# Side-chain changes in a minibinder against GTP pyrophosphokinase Rsh

The target is the GTP pyrophosphokinase Rsh from Rickettsieae.

Target sequence: MLINKISRNRIDLNKIKKAIYFTKKYHGGQRRETGEFYYSHPLEVAYMISDYLFRTDIIVTSILHDCIEDTLLTKEMIIQEFGHKIANQVEDLTRVKNDKKISSAEIVKILYQQKKKELLLIKLFDRLHNIQTVGAKIPEKG

Starting binder sequence: DKVERKAKKQLYEILDAAKIFLKDKSKKNKKKLKKLIKDYEKYRKEFIKKAEDNPEMDELFFLIEILVYFAKEQLAQ

All structures and effects on binding described here come from computation, not from experiment.

## Side chains around target Y52 and R127

The first variant carries L15->K and L63->K, and its affinity is estimated to be far lower than that of its parent, the starting design. In the parent, binder L15 on helix 1 rests against target Y52 and F125, with a backbone hydrogen bond to Y52, while L63 on helix 3 meets target L124 and R127. The variant cannot be placed reliably on the target. Burying charge in these largely nonpolar sites is a likely cause, though either lysine could be responsible.

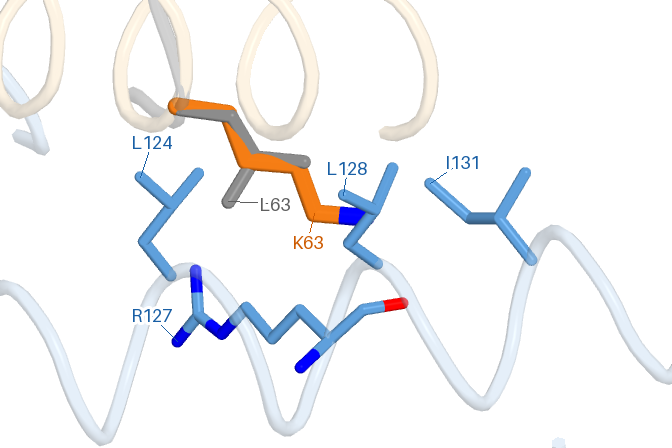
L63->K is laid onto the parent's pose near target L124, R127, L128 and I131, with the old side chain gray, the new one orange and target residues blue. In every panel, a dashed line is a polar contact in that particular model; some don't hold up in repeat predictions, and the text doesn't count them.

Following E59->N, the target is predicted to be bound worse than by the parent. Binder E59 forms a salt bridge with target R127, whereas the shorter, neutral asparagine only grazes it. The binder shifts: its Y69 reaches target K117, but D58 and F62 lose target S104, and F61 loses target A105. In this parent, the charge pair appears to help hold helix 3 in position.

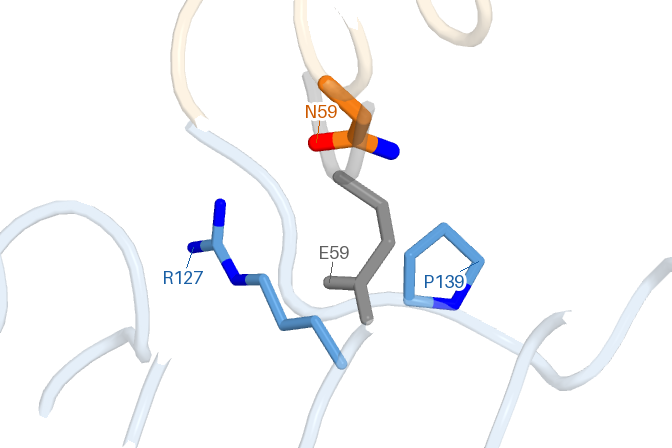
E59->N is shown with target R127 and P139.

Swapped into the parent together, L22->H and E73->Y severely impair modelled binding. Binder L22 lies against target Y52, and E73 makes a hydrogen bond to target Y112 and a salt bridge with K117. No dependable complex emerges for the variant. Histidine is more polar than leucine and tyrosine lacks the negative charge, so both sites may suffer.

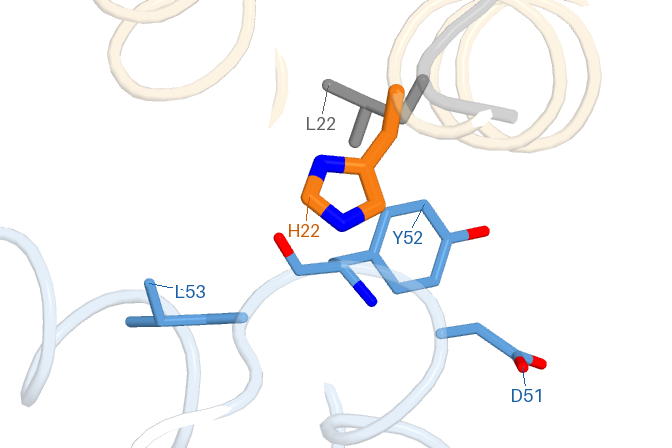
L22->H is shown with target D51, Y52 and L53.

With E59->Y and F70->M in the binder, the predicted verdict is greatly worsened binding. The changes remove the carboxylate that pairs with target R127 and the ring that contacts target Y52 and L121. Flexible methionine may be a poor substitute for a flat aromatic surface, but the variant's placement is too uncertain to show this.

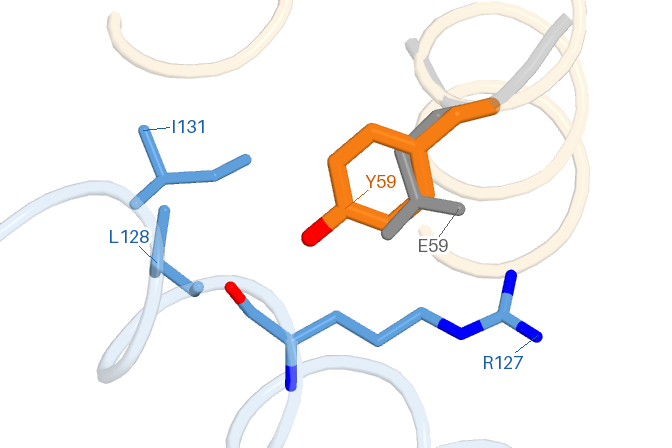
E59->Y is laid onto the parent's pose beside target R127, L128 and I131.

Per the model, combining Y12->T with L22->R probably lowers affinity sharply. Binder Y12 covers target L128 in the parent, and L22 touches target Y52. The variant has no well-defined binding mode. Threonine may be too short to replace the ring, and arginine brings charge to a nonpolar contact.

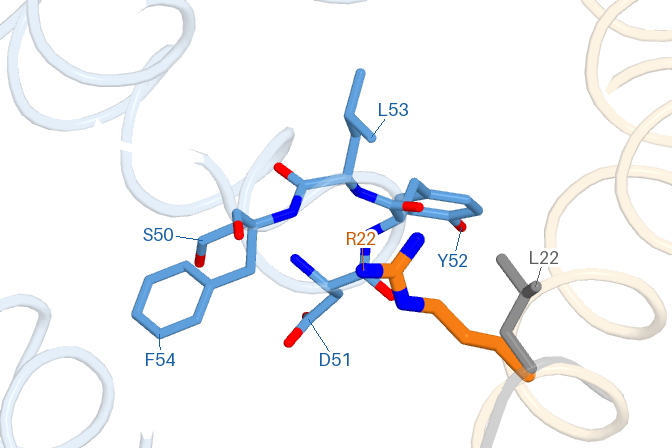
L22->R is laid onto the parent's pose beside target residues S50 to F54.

When F62->W is paired with L63->T, expected binding goes down steeply. In the parent, binder F62 sits among target S104, V108 and R127, and its neighbour L63 meets target L124 and R127. The new contacts cannot be assigned with confidence. The larger indole could crowd its site, while the small, polar threonine could leave the adjacent one underfilled.

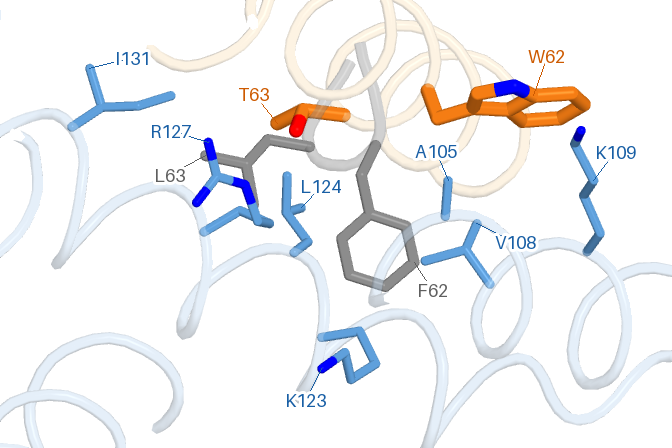
F62->W and L63->T are shown with target residues including V108, K123, L124 and R127.

## Target D51 and Y52, and the face of helix 3

The K19->V variant's affinity is estimated to be far below that of the parent. Binder K19 lies along target D51 and Y52 and forms a salt bridge with D51. With valine, the binder finds no convincing position. Since this change is made alone, it identifies K19 as important, presumably for its charge and reach, although valine is also less suited to a helix.

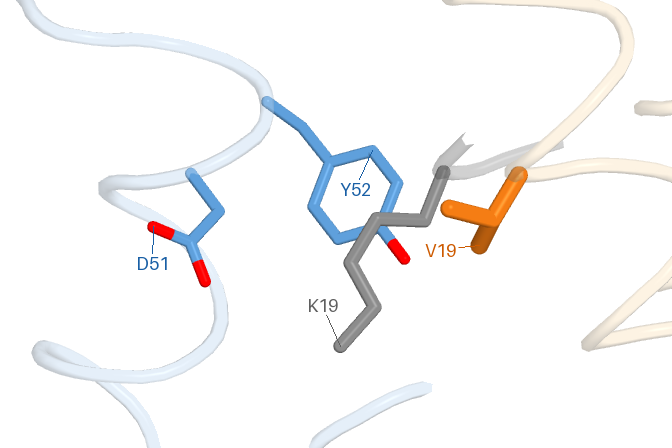
K19->V is shown with target D51 and Y52.

Following L22->Y and F62->A, the target is expected to be bound less well than by the parent. Binder Y22 keeps the contact with target Y52 and adds D51, but A62 retains only target S104, giving up V108 and R127. Elsewhere, binder Y69 gains target K117, while Y12 loses target L128, and L15 loses target F125 and its backbone hydrogen bond to Y52. The added contacts apparently do not repay the losses on both helices.

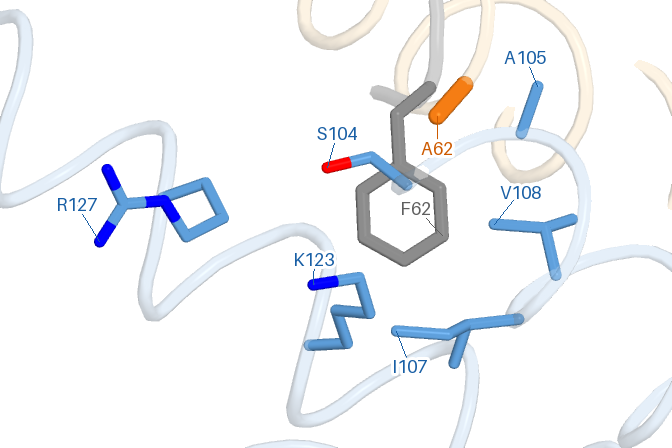
F62->A is shown with target residues including S104, V108, K123 and R127.

Introduced into the parent, L22->S and E65->I strongly impair computed binding. Binder L22 and E65 originally touch target Y52 and V108, respectively, and the variant yields no trustworthy arrangement. Serine offers little surface to a tyrosine ring, and branched isoleucine may fit poorly where glutamate lies, but the two effects cannot be separated.

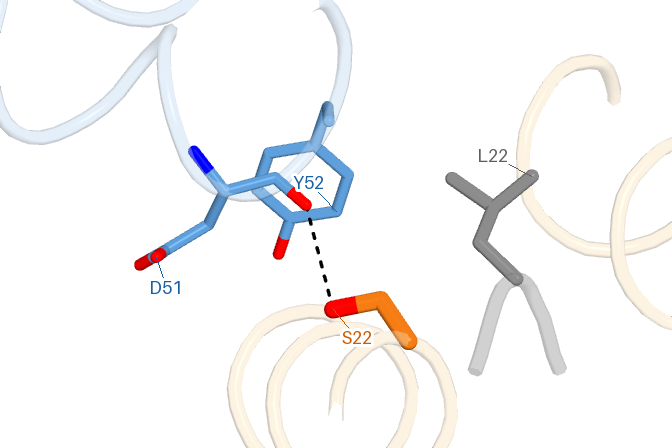
L22->S is shown with target D51 and Y52.

For E59->L with L67->Y, the computed verdict is much weaker binding. Leucine cannot reproduce the salt bridge from binder E59 to target R127, and tyrosine puts a larger, partly polar group where L67 meets target L124. Lost charge pairing and crowding are both plausible, although the model does not settle on a bound structure.

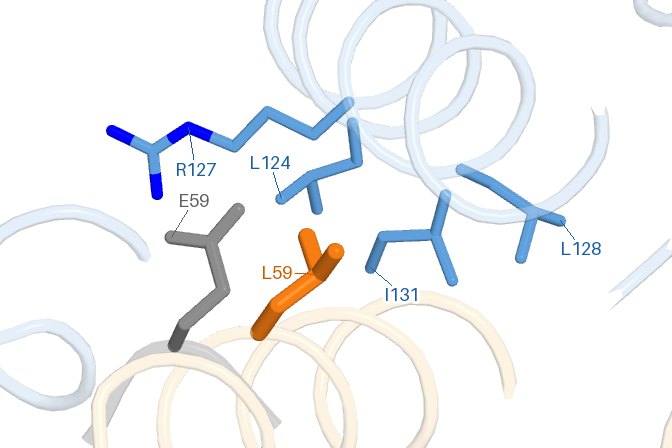
E59->L is shown with target L124, R127, L128 and I131.

## Helix 3 against target residues S104 to R127

According to the model, K25->R together with I66->T probably boosts affinity, and this variant becomes the parent. Binder position 25 is in a loop and makes no persistent target contact with either side chain. T66 touches target L120 and L124 just as isoleucine does, and binder F62 now also reaches L120. The smaller threonine may leave room for that ring to settle, but neither change is tested alone.

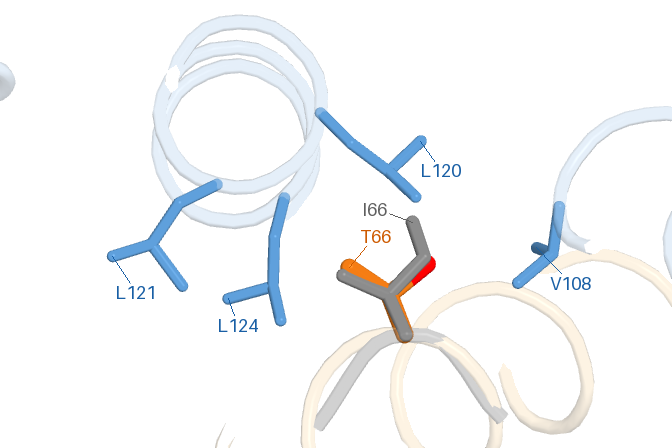
I66->T is shown with target V108, L120, L121 and L124.

With E59->N and Y69->R, predicted binding goes up, and both changes are carried forward. Binder N59 replaces the salt bridge to target R127 with a hydrogen bond, and R69 keeps the tyrosine's contacts with target V108 and Y112. Binder D58 also gains backbone-mediated hydrogen bonds with target S104. E59->N is unfavourable alone in the starting design, so either its effect depends on the surrounding changes or R69 outweighs its cost.

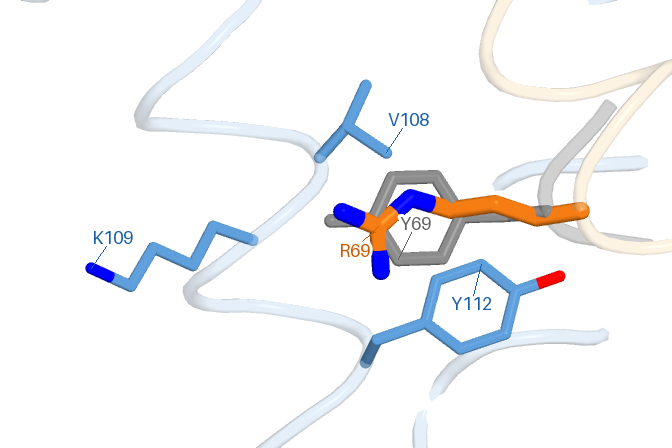
Y69->R is shown with target V108, K109 and Y112.

The F61->L variant's affinity is estimated to be higher than the parent's, so it becomes the parent in turn. Binder F61 touches target S104 and A105, whereas leucine touches only A105. However, binder I48 on helix 2 and E65 now reach A105 as well, and T66 gains target L121. Removing the bulky ring seems to let neighbouring side chains approach the target more closely.

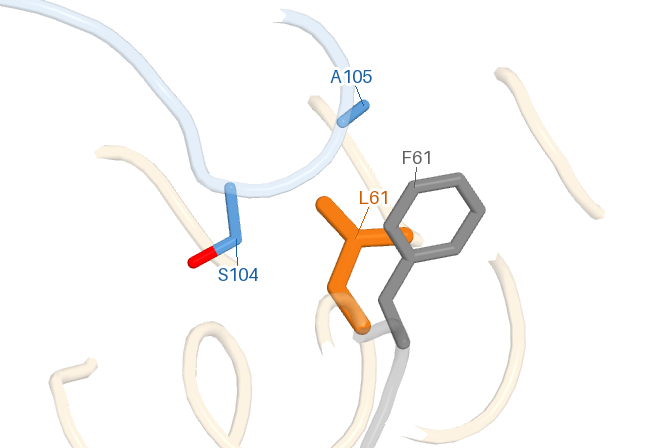
F61->L is shown with target S104 and A105.

Following F62->L and E65->Q, the target is predicted to be bound worse than by the parent. Binder F62, by now surrounded by target S104, V108, L120, K123 and R127, gives way to a leucine that meets V108, K109 and Y112 in a shifted pose. Position 65 moves from target A105 and V108 to Y112. Binder L11 gains target L124 and N59 gains A105, but I48 loses A105 and D58 loses its backbone-mediated bonds with S104. The ring may help fix the register of helix 3, though the glutamine could also contribute to the slip.

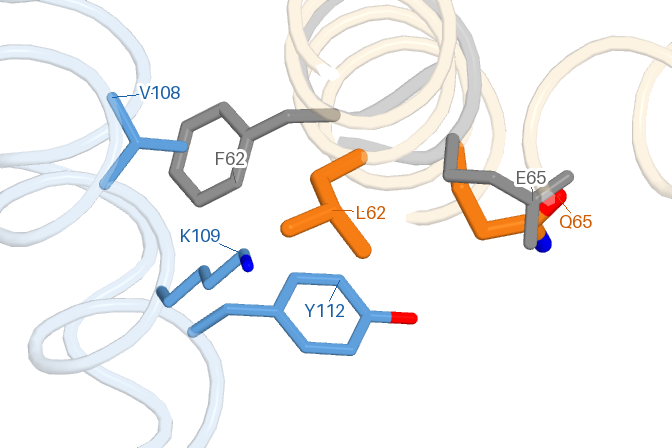
F62->L and E65->Q are shown with target V108, K109 and Y112, with the old binder laid onto the new pose.

Placed in the parent, N59->S and T66->I greatly impair predicted binding. Binder S59 only brushes target R127, losing the hydrogen bond. The restored I66 keeps target L120, L121 and L124 and adds V108, yet binder F62 loses L120. This mirrors the earlier gain with T66 and supports the idea that a smaller residue accommodates F62, although the lost hydrogen bond may matter as much.

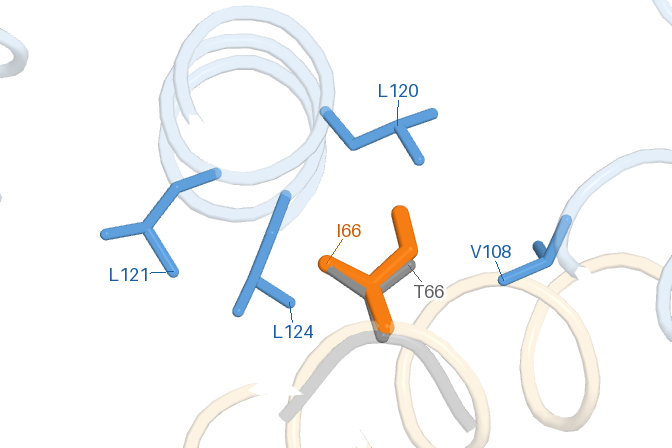
T66->I is shown with target V108, L120, L121 and L124.

## Aromatic contacts of helices 1 and 3

The modelled verdict on F62->N with F70->H is that binding is greatly worsened. In the parent, binder F62 fills the site between target V108 and R127, while F70 contacts target Y52 and L121 and makes a backbone hydrogen bond to Y112. The variant cannot be positioned with any certainty. Both replacements are smaller and more polar, which probably deprives the interface of buried hydrophobic surface.

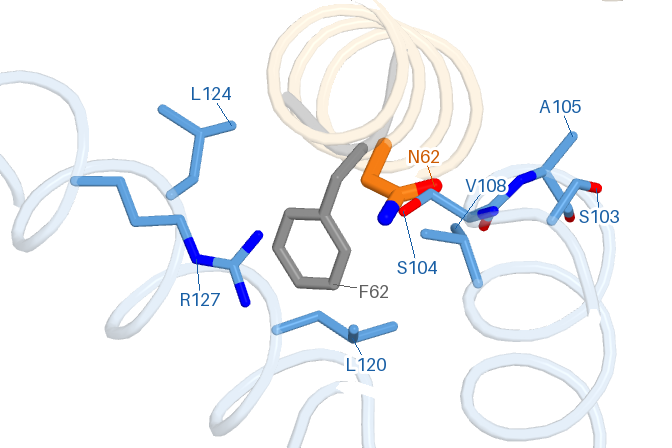
F62->N is laid onto the parent's pose among target residues including S104, V108, L120 and R127.

Per the model, Y12->F with E65->D probably lowers affinity by a wide margin. Binder Y12 contacts target L128, and E65 contacts target A105 and V108, but neither replacement stays in touch with the target. The binder shifts, separating its I48 from A105 and breaking the backbone-mediated bonds between D58 and target S104. Although both changes look conservative, the tyrosine hydroxyl, the length of the glutamate or both appear to matter.

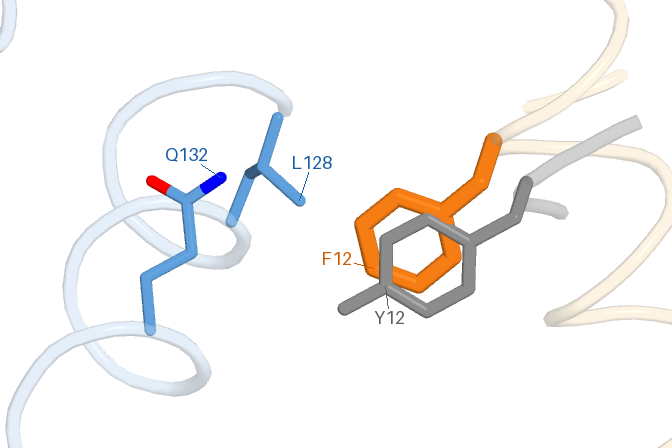
Y12->F is shown with target L128 and Q132.

With L22->K, expected binding goes down sharply. Binder L22 leans on target Y52 in the parent, and the lysine variant gives no credible complex. Although target D51 is nearby and could in principle pair with a positive charge, the site seems to prefer a nonpolar side chain. This agrees with the poorer predictions for the paired variants carrying histidine, arginine, tyrosine or serine here.

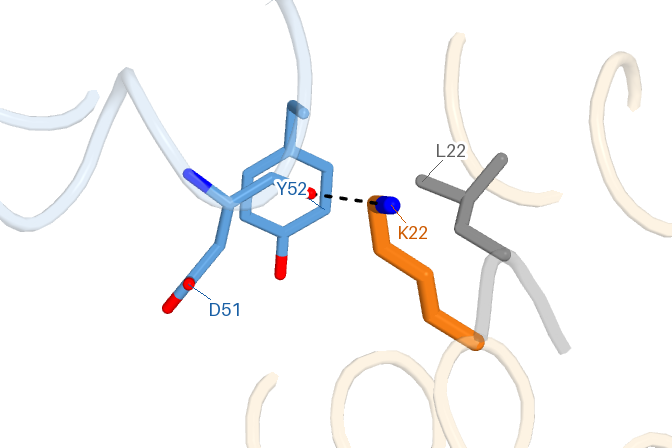
L22->K is shown with target D51 and Y52.

## The interface as a whole

The best design is the variant obtained with F61->L. It carries K25->R, E59->N, F61->L, I66->T and Y69->R, has a confidently modelled interface and is predicted to bind far better than the starting design.

Final binder sequence: DKVERKAKKQLYEILDAAKIFLKDRSKKNKKKLKKLIKDYEKYRKEFIKKAEDNPEMDNLLFLIETLVRFAKEQLAQ

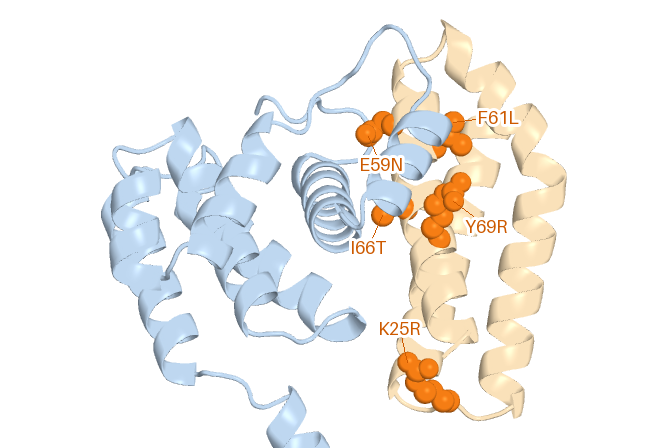
The whole final complex is shown with the target pale blue, the binder pale orange and the side chains that differ from the start as orange spheres.

On binder helix 1, the predictions favour a long, positive side chain at position 19 to pair with target D51, and leucine at 22 against target Y52. Single changes support both preferences. Keeping Y12 against target L128 and L15 against target Y52 and F125 is also favoured, though on the evidence of paired changes.

On helix 3, the predictions favour a hydrophobic core of F62, L63 and F70, with leucine in place of phenylalanine at 61, beside target A105. The small T66 and long R69 belong to the preferred combination, although neither is shown to help alone. Polar residues flank this core: D58 bonds to target S104, E73 pairs with target K117, and position 59 does best when it makes a salt bridge or hydrogen bond to target R127. Glutamate at 65 supplies the reach to meet target A105 and V108.

The predictions argue against putting charged or polar groups at binder positions 15, 22 and 63, replacing the phenylalanines at 62 and 70, or removing the salt bridges to target D51 and K117. They favour keeping these anchors and modestly reducing bulk beside them, where it appears to let helix 3 sit closer to the target.